The target is a LytTR family transcriptional regulator from Lactobacillaceae.

Target sequence: MEVILQVDKNTQKPKIIICTPKRSSYFDDLVNKIRRMLGEEKINVKQGSDYLSFKISDIERIYTENHNVFCEINSCKYKLKERIYEMVDLLPHDTFFQISQSEIVNRKFIDKFKLTSTGLYQVILKNDVVTYASRRCMYKIKKEYLK

Starting minibinder sequence: GPTLEQLREDALIEVIVEMEDRDDDDGEGGHLEMRRRFIAKLRELGLAEGLTLEQVIQVYLSFQESMIYDAIFNPGSERMQRRRRVYREARRRR

Here is the predicted structure of the unmutated complex.
Amino acid sequence: MEVILQVDKNTQKPKIIICTPKRSSYFDDLVNKIRRMLGEEKINVKQGSDYLSFKISDIERIYTENHNVFCEINSCKYKLKERIYEMVDLLPHDTFFQISQSEIVNRKFIDKFKLTSTGLYQVILKNDVVTYASRRCMYKIKKEYLK
Amino acid sequence: GPTLEQLREDALIEVIVEMEDRDDDDGEGGHLEMRRRFIAKLRELGLAEGLTLEQVIQVYLSFQESMIYDAIFNPGSERMQRRRRVYREARRRR
């Protein structure tokens, strides 16, 4: 397989093209892997009788509430069928951080952290949502990047 | 040489390394114990001079916030690279 970088100043939107004489599961899988790497992978969520499709990179946060798992996208709440631990495995690890046993946050939507004098980590999102991180999760993140 | 702020942060990193060897702690008490050890270590090293207790607590909180922020958003920064060097040296001495 040849890999070529072409530079064209008139390009409006960069694209990746896989040219193959035949479709195969190998190339279908390769396209899906590239979509995941680029944050173009999608998730389907149910809302009533309808299914909606969203880019995973647009998910702001994922959390549990009353034994259900939800995500927020454009500040709207959607129910997921996956459990938190399943979402941790599915999501890009360089983009999504588990901040407690019950919540995952997309780094793209984090504004700042605030550590209170009582030892609580507040995670403040760009849409002004305030959530809380566990001390153990924050310690794990710091330790991973100190090593 | 290192600034006073850097020396104070180095002390916190040493406390972090010391607490790693306490593998059976409770997650809830780790923050208060780490803060207590940091305050004690600054006083031992003469690095708390001119600070009230409240100011030392604010220094601790600020370093912890800075470390988590840089770990997520600036992991390649010079400040984070320095923190890693100090961490690795402290691990090596143990």

None of these binders has been made or assayed, so all structures and binding effects are computed predictions.

Assume A71L is introduced into the starting binder, the first reference for comparison. Is binding to the target predicted to drop?

Prediction: Yes, it is predicted to drop. A71, in binder helix 3, rests against target Y145. Leucine keeps that contact and reaches target I141, while binder I68 and I72 both lose touch with I141. The larger side chain may disturb its neighbours in this setting, though the contacts alone do not establish the cause. The starting binder remains the reference.

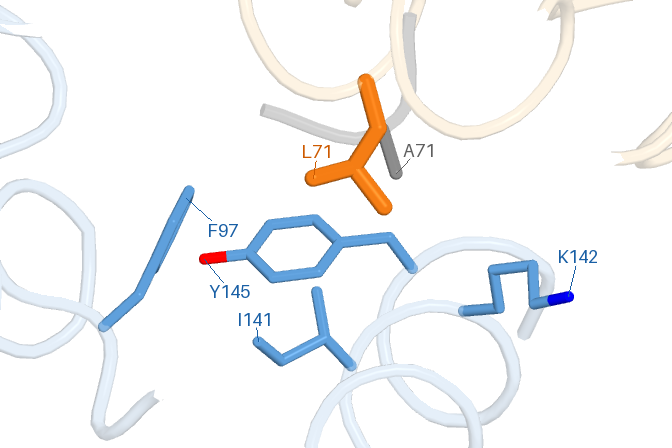
A71L, with the old side chain in gray, the new one in orange, and target F97, I141, K142 and Y145 in blue. Here and below, any dashes link polar atoms that lie close in one sampled model; the description keeps to bonds found in a majority of the models.

Tighter or looser binding after E65R?

Prediction: Neither, really. E65 in binder helix 3 lies against target K114 and L115 and hydrogen-bonds to the L115 backbone. Arginine keeps only the packing with L115, so that hydrogen bond appears dispensable. Binder I68 and I72 again lose target I141, this time without a penalty. The mutation is not kept.

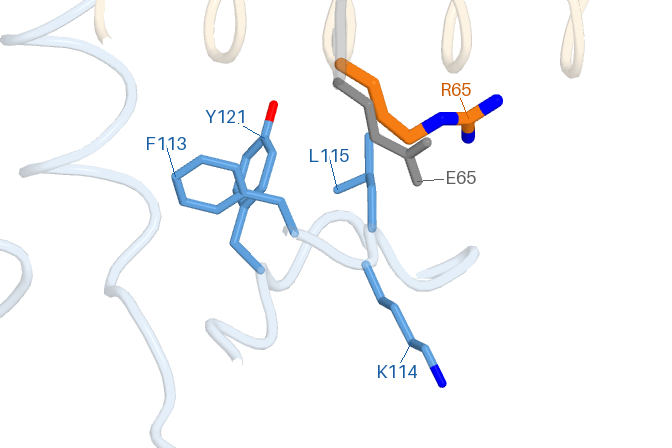
E65R beside target F113, K114, L115 and Y121.

Is binding better after I68E/A71M, or not?

Prediction: Not better; it is expected to be worse. In binder helix 3, I68 nestles among target F113, M138, I141 and K142. Glutamate gives up M138 and I141, gaining a hydrogen bond to target Y121 and a salt bridge with K142. Methionine at 71 extends beyond target Y145 to F97, I141 and K142. Burying a charge may cost more than the polar contacts repay, but either mutation could be responsible. The reference stands.

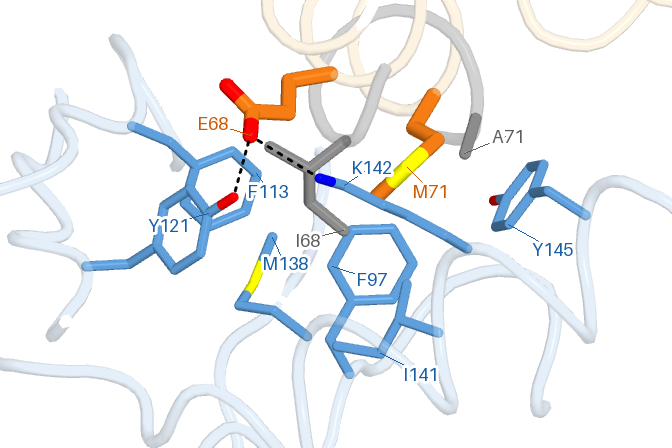
I68E/A71M among target F97, F113, Y121, M138, I141, K142 and Y145.

How does R88K look for binding?

Prediction: Unremarkable, with modelled binding unchanged. R88 in binder helix 4 only grazes target K147, and lysine does the same. Exchanging one positive side chain for another at the margin presumably alters little, and R88 stays.

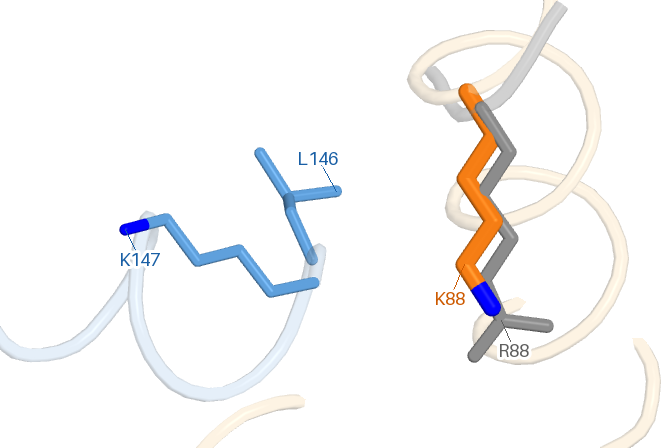
R88K near target L146 and K147.

Compared with the reference, does the F73M design have improved binding to the target?

Prediction: Yes, computed binding improves. F73 in binder helix 3 touches target R107 and I110, whereas methionine touches only R107. Losing a contact does not explain the gain, though a flexible chain may fit beside the arginine more easily than a rigid ring. The F73M design becomes the reference.

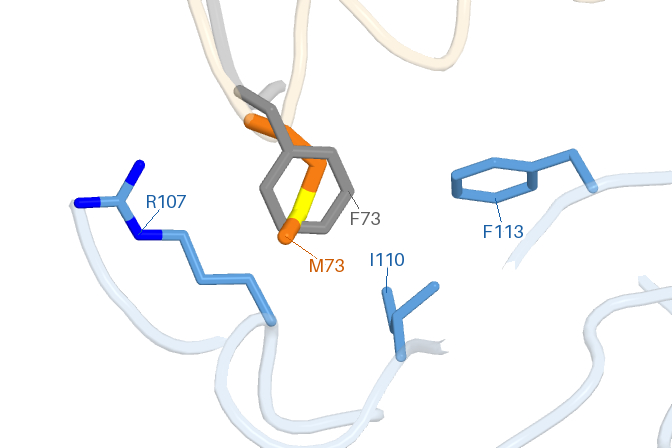
F73M next to target R107, I110 and F113.

Suppose I72M is added to this new reference. Is binding predicted to drop?

Prediction: No, it is predicted to stay level. Both side chains reach from binder helix 3 into the hydrophobic patch of target F97, F113 and I141. The backbone hydrogen bond to target R107 disappears, as does the contact of binder H31 with target L115. Covering the patch seems to matter more than the exact shape that covers it. I72 is retained.

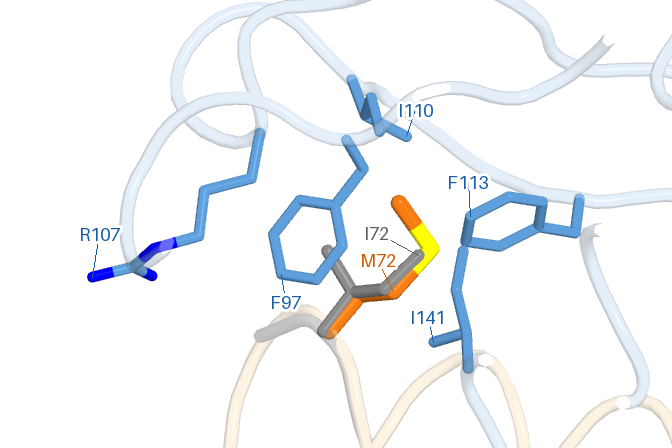
I72M with target F97, R107, I110, F113 and I141.

Does R84Y make binding tighter or looser?

Prediction: Looser, as modelled. R84 in binder helix 4 lies along target Y145 and L146 and hydrogen-bonds to the Y145 backbone. Tyrosine keeps L146 but leaves Y145 for target K147, bonding to that backbone instead. Binder M67 also loses target K142, and binder M80 loses L146. The slender arginine probably suits the surrounding packing better than a ring does, and it stays.

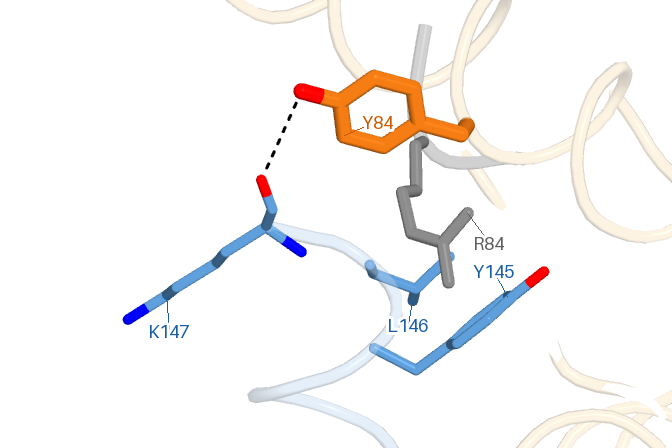
R84Y alongside target Y145, L146 and K147.

Is binding better with Q64L, or not?

Prediction: No, it is computed to be far worse. Q64 in binder helix 3 touches target L115 and hydrogen-bonds to target K142. Leucine preserves the packing but has no oxygen to accept a bond from the lysine. No other contact changes, which suggests that this polar partnership is especially valuable. The reference keeps Q64.

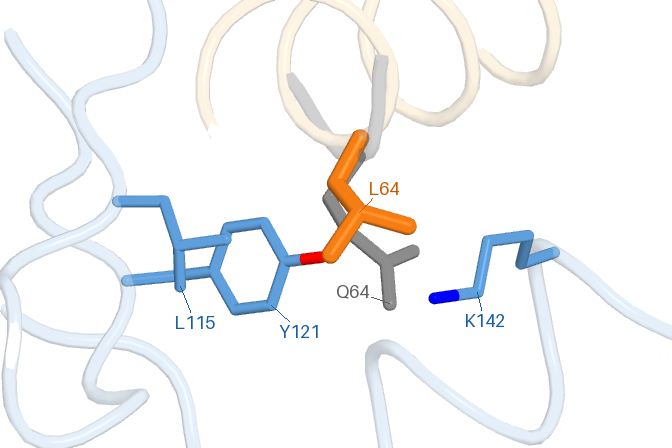
Q64L with target L115, Y121 and K142.

What is the outlook for binding with M80W?

Prediction: Poor; predicted binding deteriorates. From binder helix 4, methionine and tryptophan both meet target Y145 and L146. Elsewhere, binder R84 gains a hydrogen bond to the target K147 backbone, and binder M67 parts from target K142. The bulky indole may nudge the helices out of their preferred fit without finding a new partner itself. The mutation is dropped.

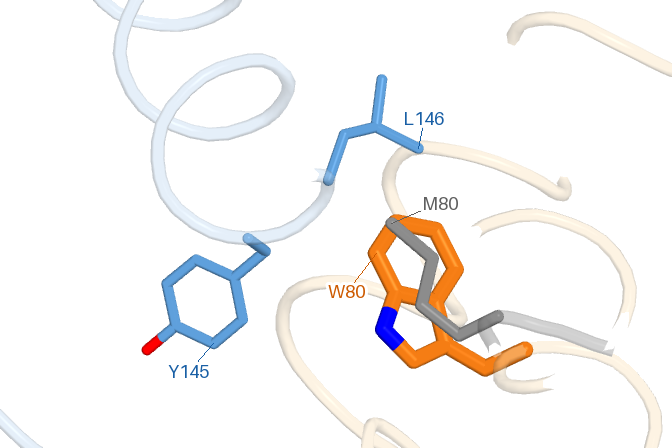
M80W against target Y145 and L146.

Set against the reference, does the D26S/I68F design bind better?

Prediction: No, modelled binding declines. D26, in a binder loop, leans on target R136, which serine scarcely reaches. Phenylalanine at 68 keeps target F113, Y121, M138 and I141 but loses K142. Either removing a negative charge near the arginine or fitting a ring into the hydrophobic site could hurt, and this design cannot separate the two. Neither is carried forward.

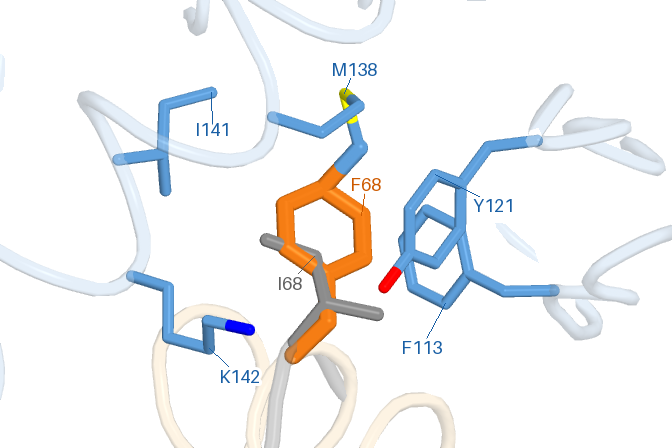
I68F among target F113, Y121, M138, I141 and K142.

Assume I68L is introduced alone. Is binding expected to fall?

Prediction: No, it is expected to hold steady. Leucine meets the same target residues as isoleucine: F113, Y121, M138, I141 and K142. An aliphatic side chain of equal size apparently serves just as well. Binder E28 gains a salt bridge with target R136, with no evident net benefit. The reference is unchanged.

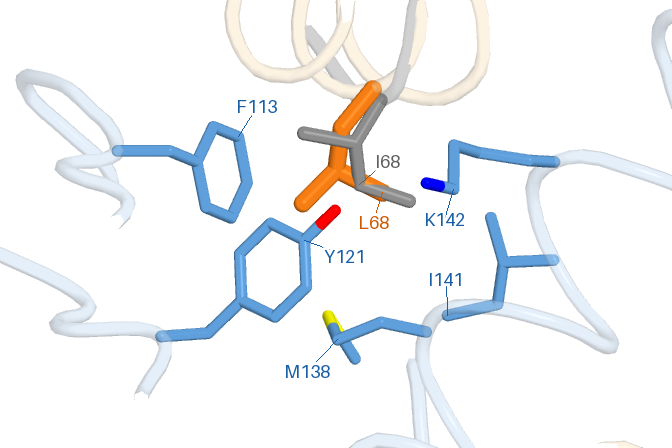
I68L surrounded by target F113, Y121, M138, I141 and K142.

Tighter or looser binding with R35Q?

Prediction: Neither, to any clear degree. R35 in binder helix 2 donates a hydrogen bond to the backbone of S117, in a target loop. The shorter glutamine only brushes that residue, so the bond seems to contribute little, perhaps because water can replace it. R35 stays.

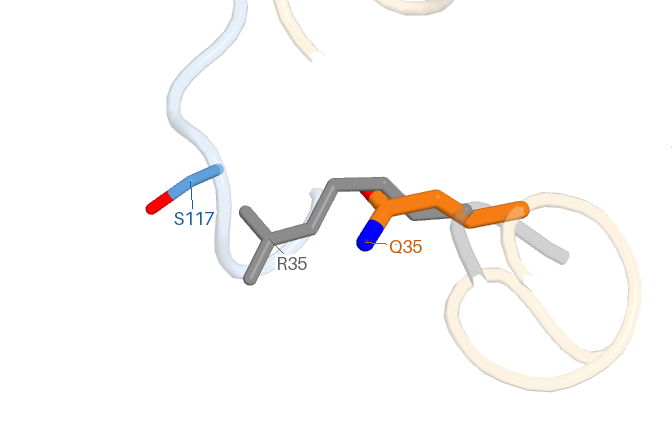
R35Q near target S117.

Is binding better or not when A71L is made in the current reference, which carries F73M?

Prediction: Not better; computed binding is about the same. Leucine keeps target Y145 and now adds K142 rather than I141. Binder E20, M67 and P75 lose their respective contacts with target K143, K142 and Y145. The effect of leucine seems to depend on its surroundings, but it beats alanine in neither background. A71 is kept.

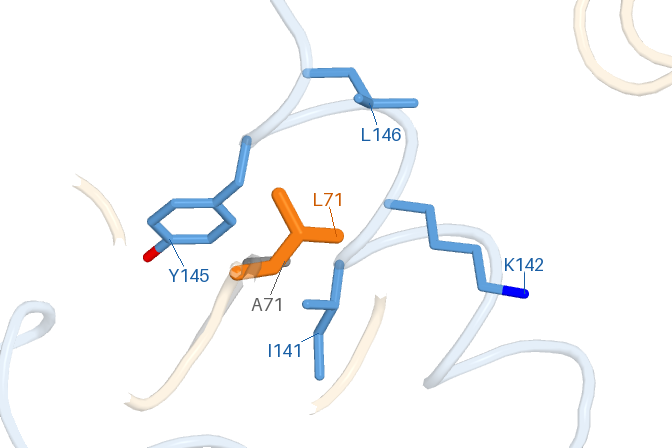
A71L with target I141, K142, Y145 and L146.

How does E20W/E65W look for binding?

Prediction: Very poor; modelled binding deteriorates sharply. E20 in binder helix 1 forms a salt bridge with target K143, while tryptophan there lies on target K142 and Y145. At 65, tryptophan leaves target L115 for the stretch from K112 to K114, bonding to the F113 backbone. The whole binder shifts, and its L61 and Q64 also lose L115. That displacement plausibly explains the decline, though neither mutation can be blamed individually. Both are discarded.

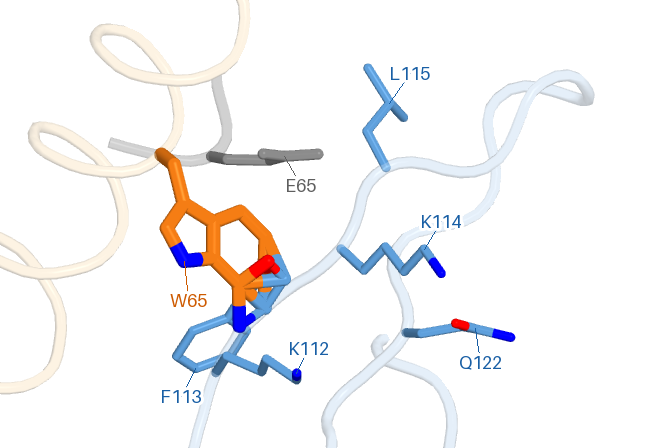
E65W beside target K112, F113, K114, L115 and Q122.

Relative to the reference, is binding improved in the D25V design?

Prediction: Yes, predicted binding improves. D25, in a binder loop, touches target Y139 and hydrogen-bonds to it. Valine keeps the contact without the bond. Meanwhile, the backbone of binder Q64 gains a hydrogen bond to target Y121, and binder E20 loses its packing against target K143. A nonpolar group may suit the tyrosine ring better than a carboxylate, which is costly to strip of water. This design becomes the reference, carrying D25V/F73M.

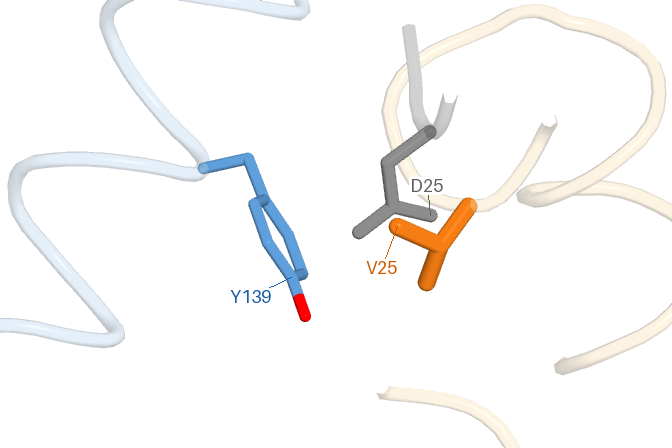
D25V against target Y139.

Suppose L61I/M67I is introduced. Is binding predicted to drop?

Prediction: No, it is predicted to rise. Both positions lie in binder helix 3 and keep their partners, target L115 for 61 and target K142 for 67. The backbone bond from binder Q64 to target Y121 is lost. These contacts do not account for the gain; isoleucine may fit more snugly at either site or both. The pair joins D25V/F73M in the reference.

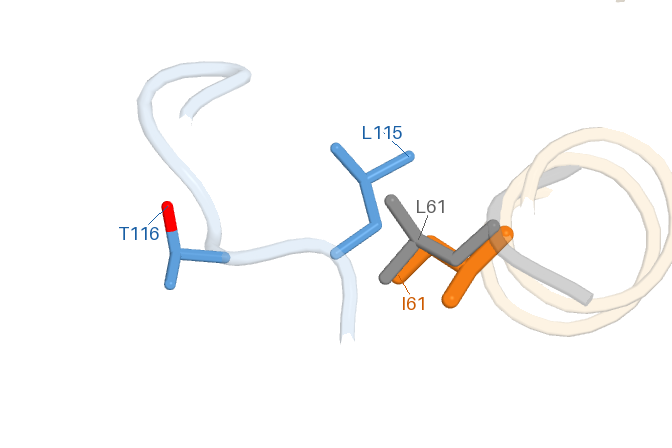
L61I next to target L115 and T116.

Tighter or looser binding after G27D/M73D?

Prediction: Looser, as computed. Binder loop position 27 hardly reaches target R135 as either glycine or aspartate. At 73, aspartate all but loses the contact that methionine makes with target R107, despite its complementary charge. Packing along the arginine may matter more than charge, although replacing glycine could also strain the loop. The reference stands.

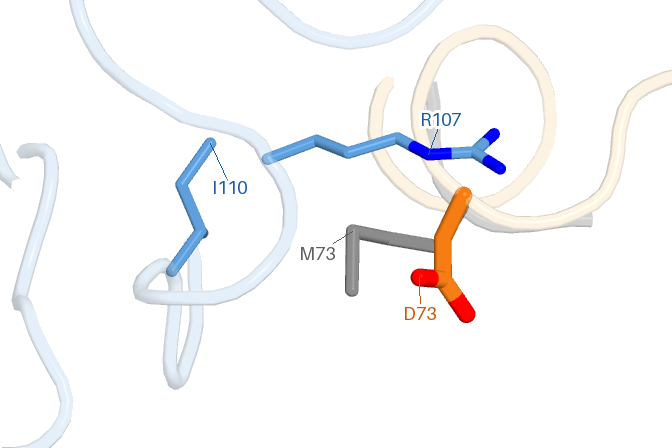
M73D near target R107 and I110.

Is binding better after E9D/V86I, or not?

Prediction: Not better; it is predicted to be essentially unchanged. Position 9 in binder helix 1 and position 86 in helix 4 make no lasting contact with the target before or after these conservative mutations. The backbone bond from binder Q64 to target Y121 returns without a clear effect. Neither mutation is kept.

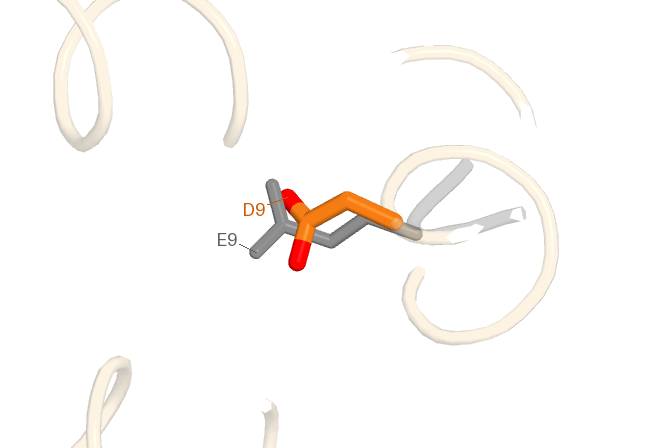
E9D, with no target residue close enough to be drawn.

The best design overall carries D25V/L61I/M67I/F73M. It is predicted to bind far better than the starting binder, and its interface is modelled with confidence.

Final sequence: GPTLEQLREDALIEVIVEMEDRDDVDGEGGHLEMRRRFIAKLRELGLAEGLTLEQVIQVYISFQESIIYDAIMNPGSERMQRRRRVYREARRRR

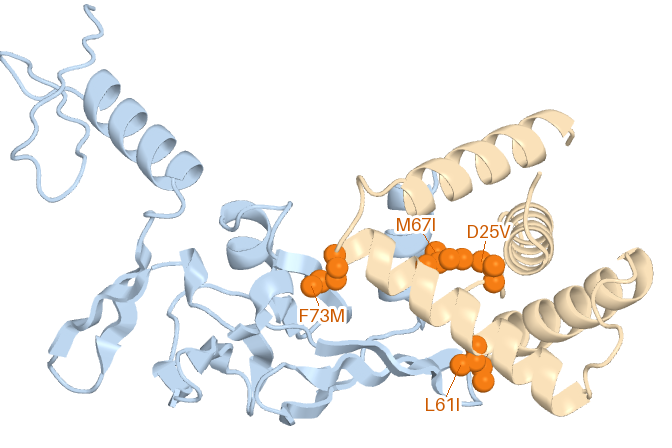
The whole final complex, with the target in pale blue, the binder in pale orange and the side chains that differ from the start as orange spheres.

Against this target, the predictions favor an interface built around binder helix 3. They favor glutamine at 64, hydrogen-bonded to target K142, and medium-sized nonpolar side chains over the patch formed by target F97, F113, Y121, M138 and I141: isoleucine or leucine at 68, and isoleucine or methionine at 72. Alanine is enough at 71, methionine is preferred at 73 beside target R107, and isoleucines at 61 and 67 are favored as a pair.

Around that helix, the predictions favor valine at binder position 25 against target Y139, and binder M80 and R84 against target Y145 and L146. Binder positions 35, 65 and 88 tolerate the polar replacements tried. The changes to avoid are leucine at 64 and large aromatic rings at 80 or 84. With less certainty, since each appears only in a double mutant, the predictions also disfavor glutamate or phenylalanine at 68, aspartate at 73, and tryptophans at 20 and 65.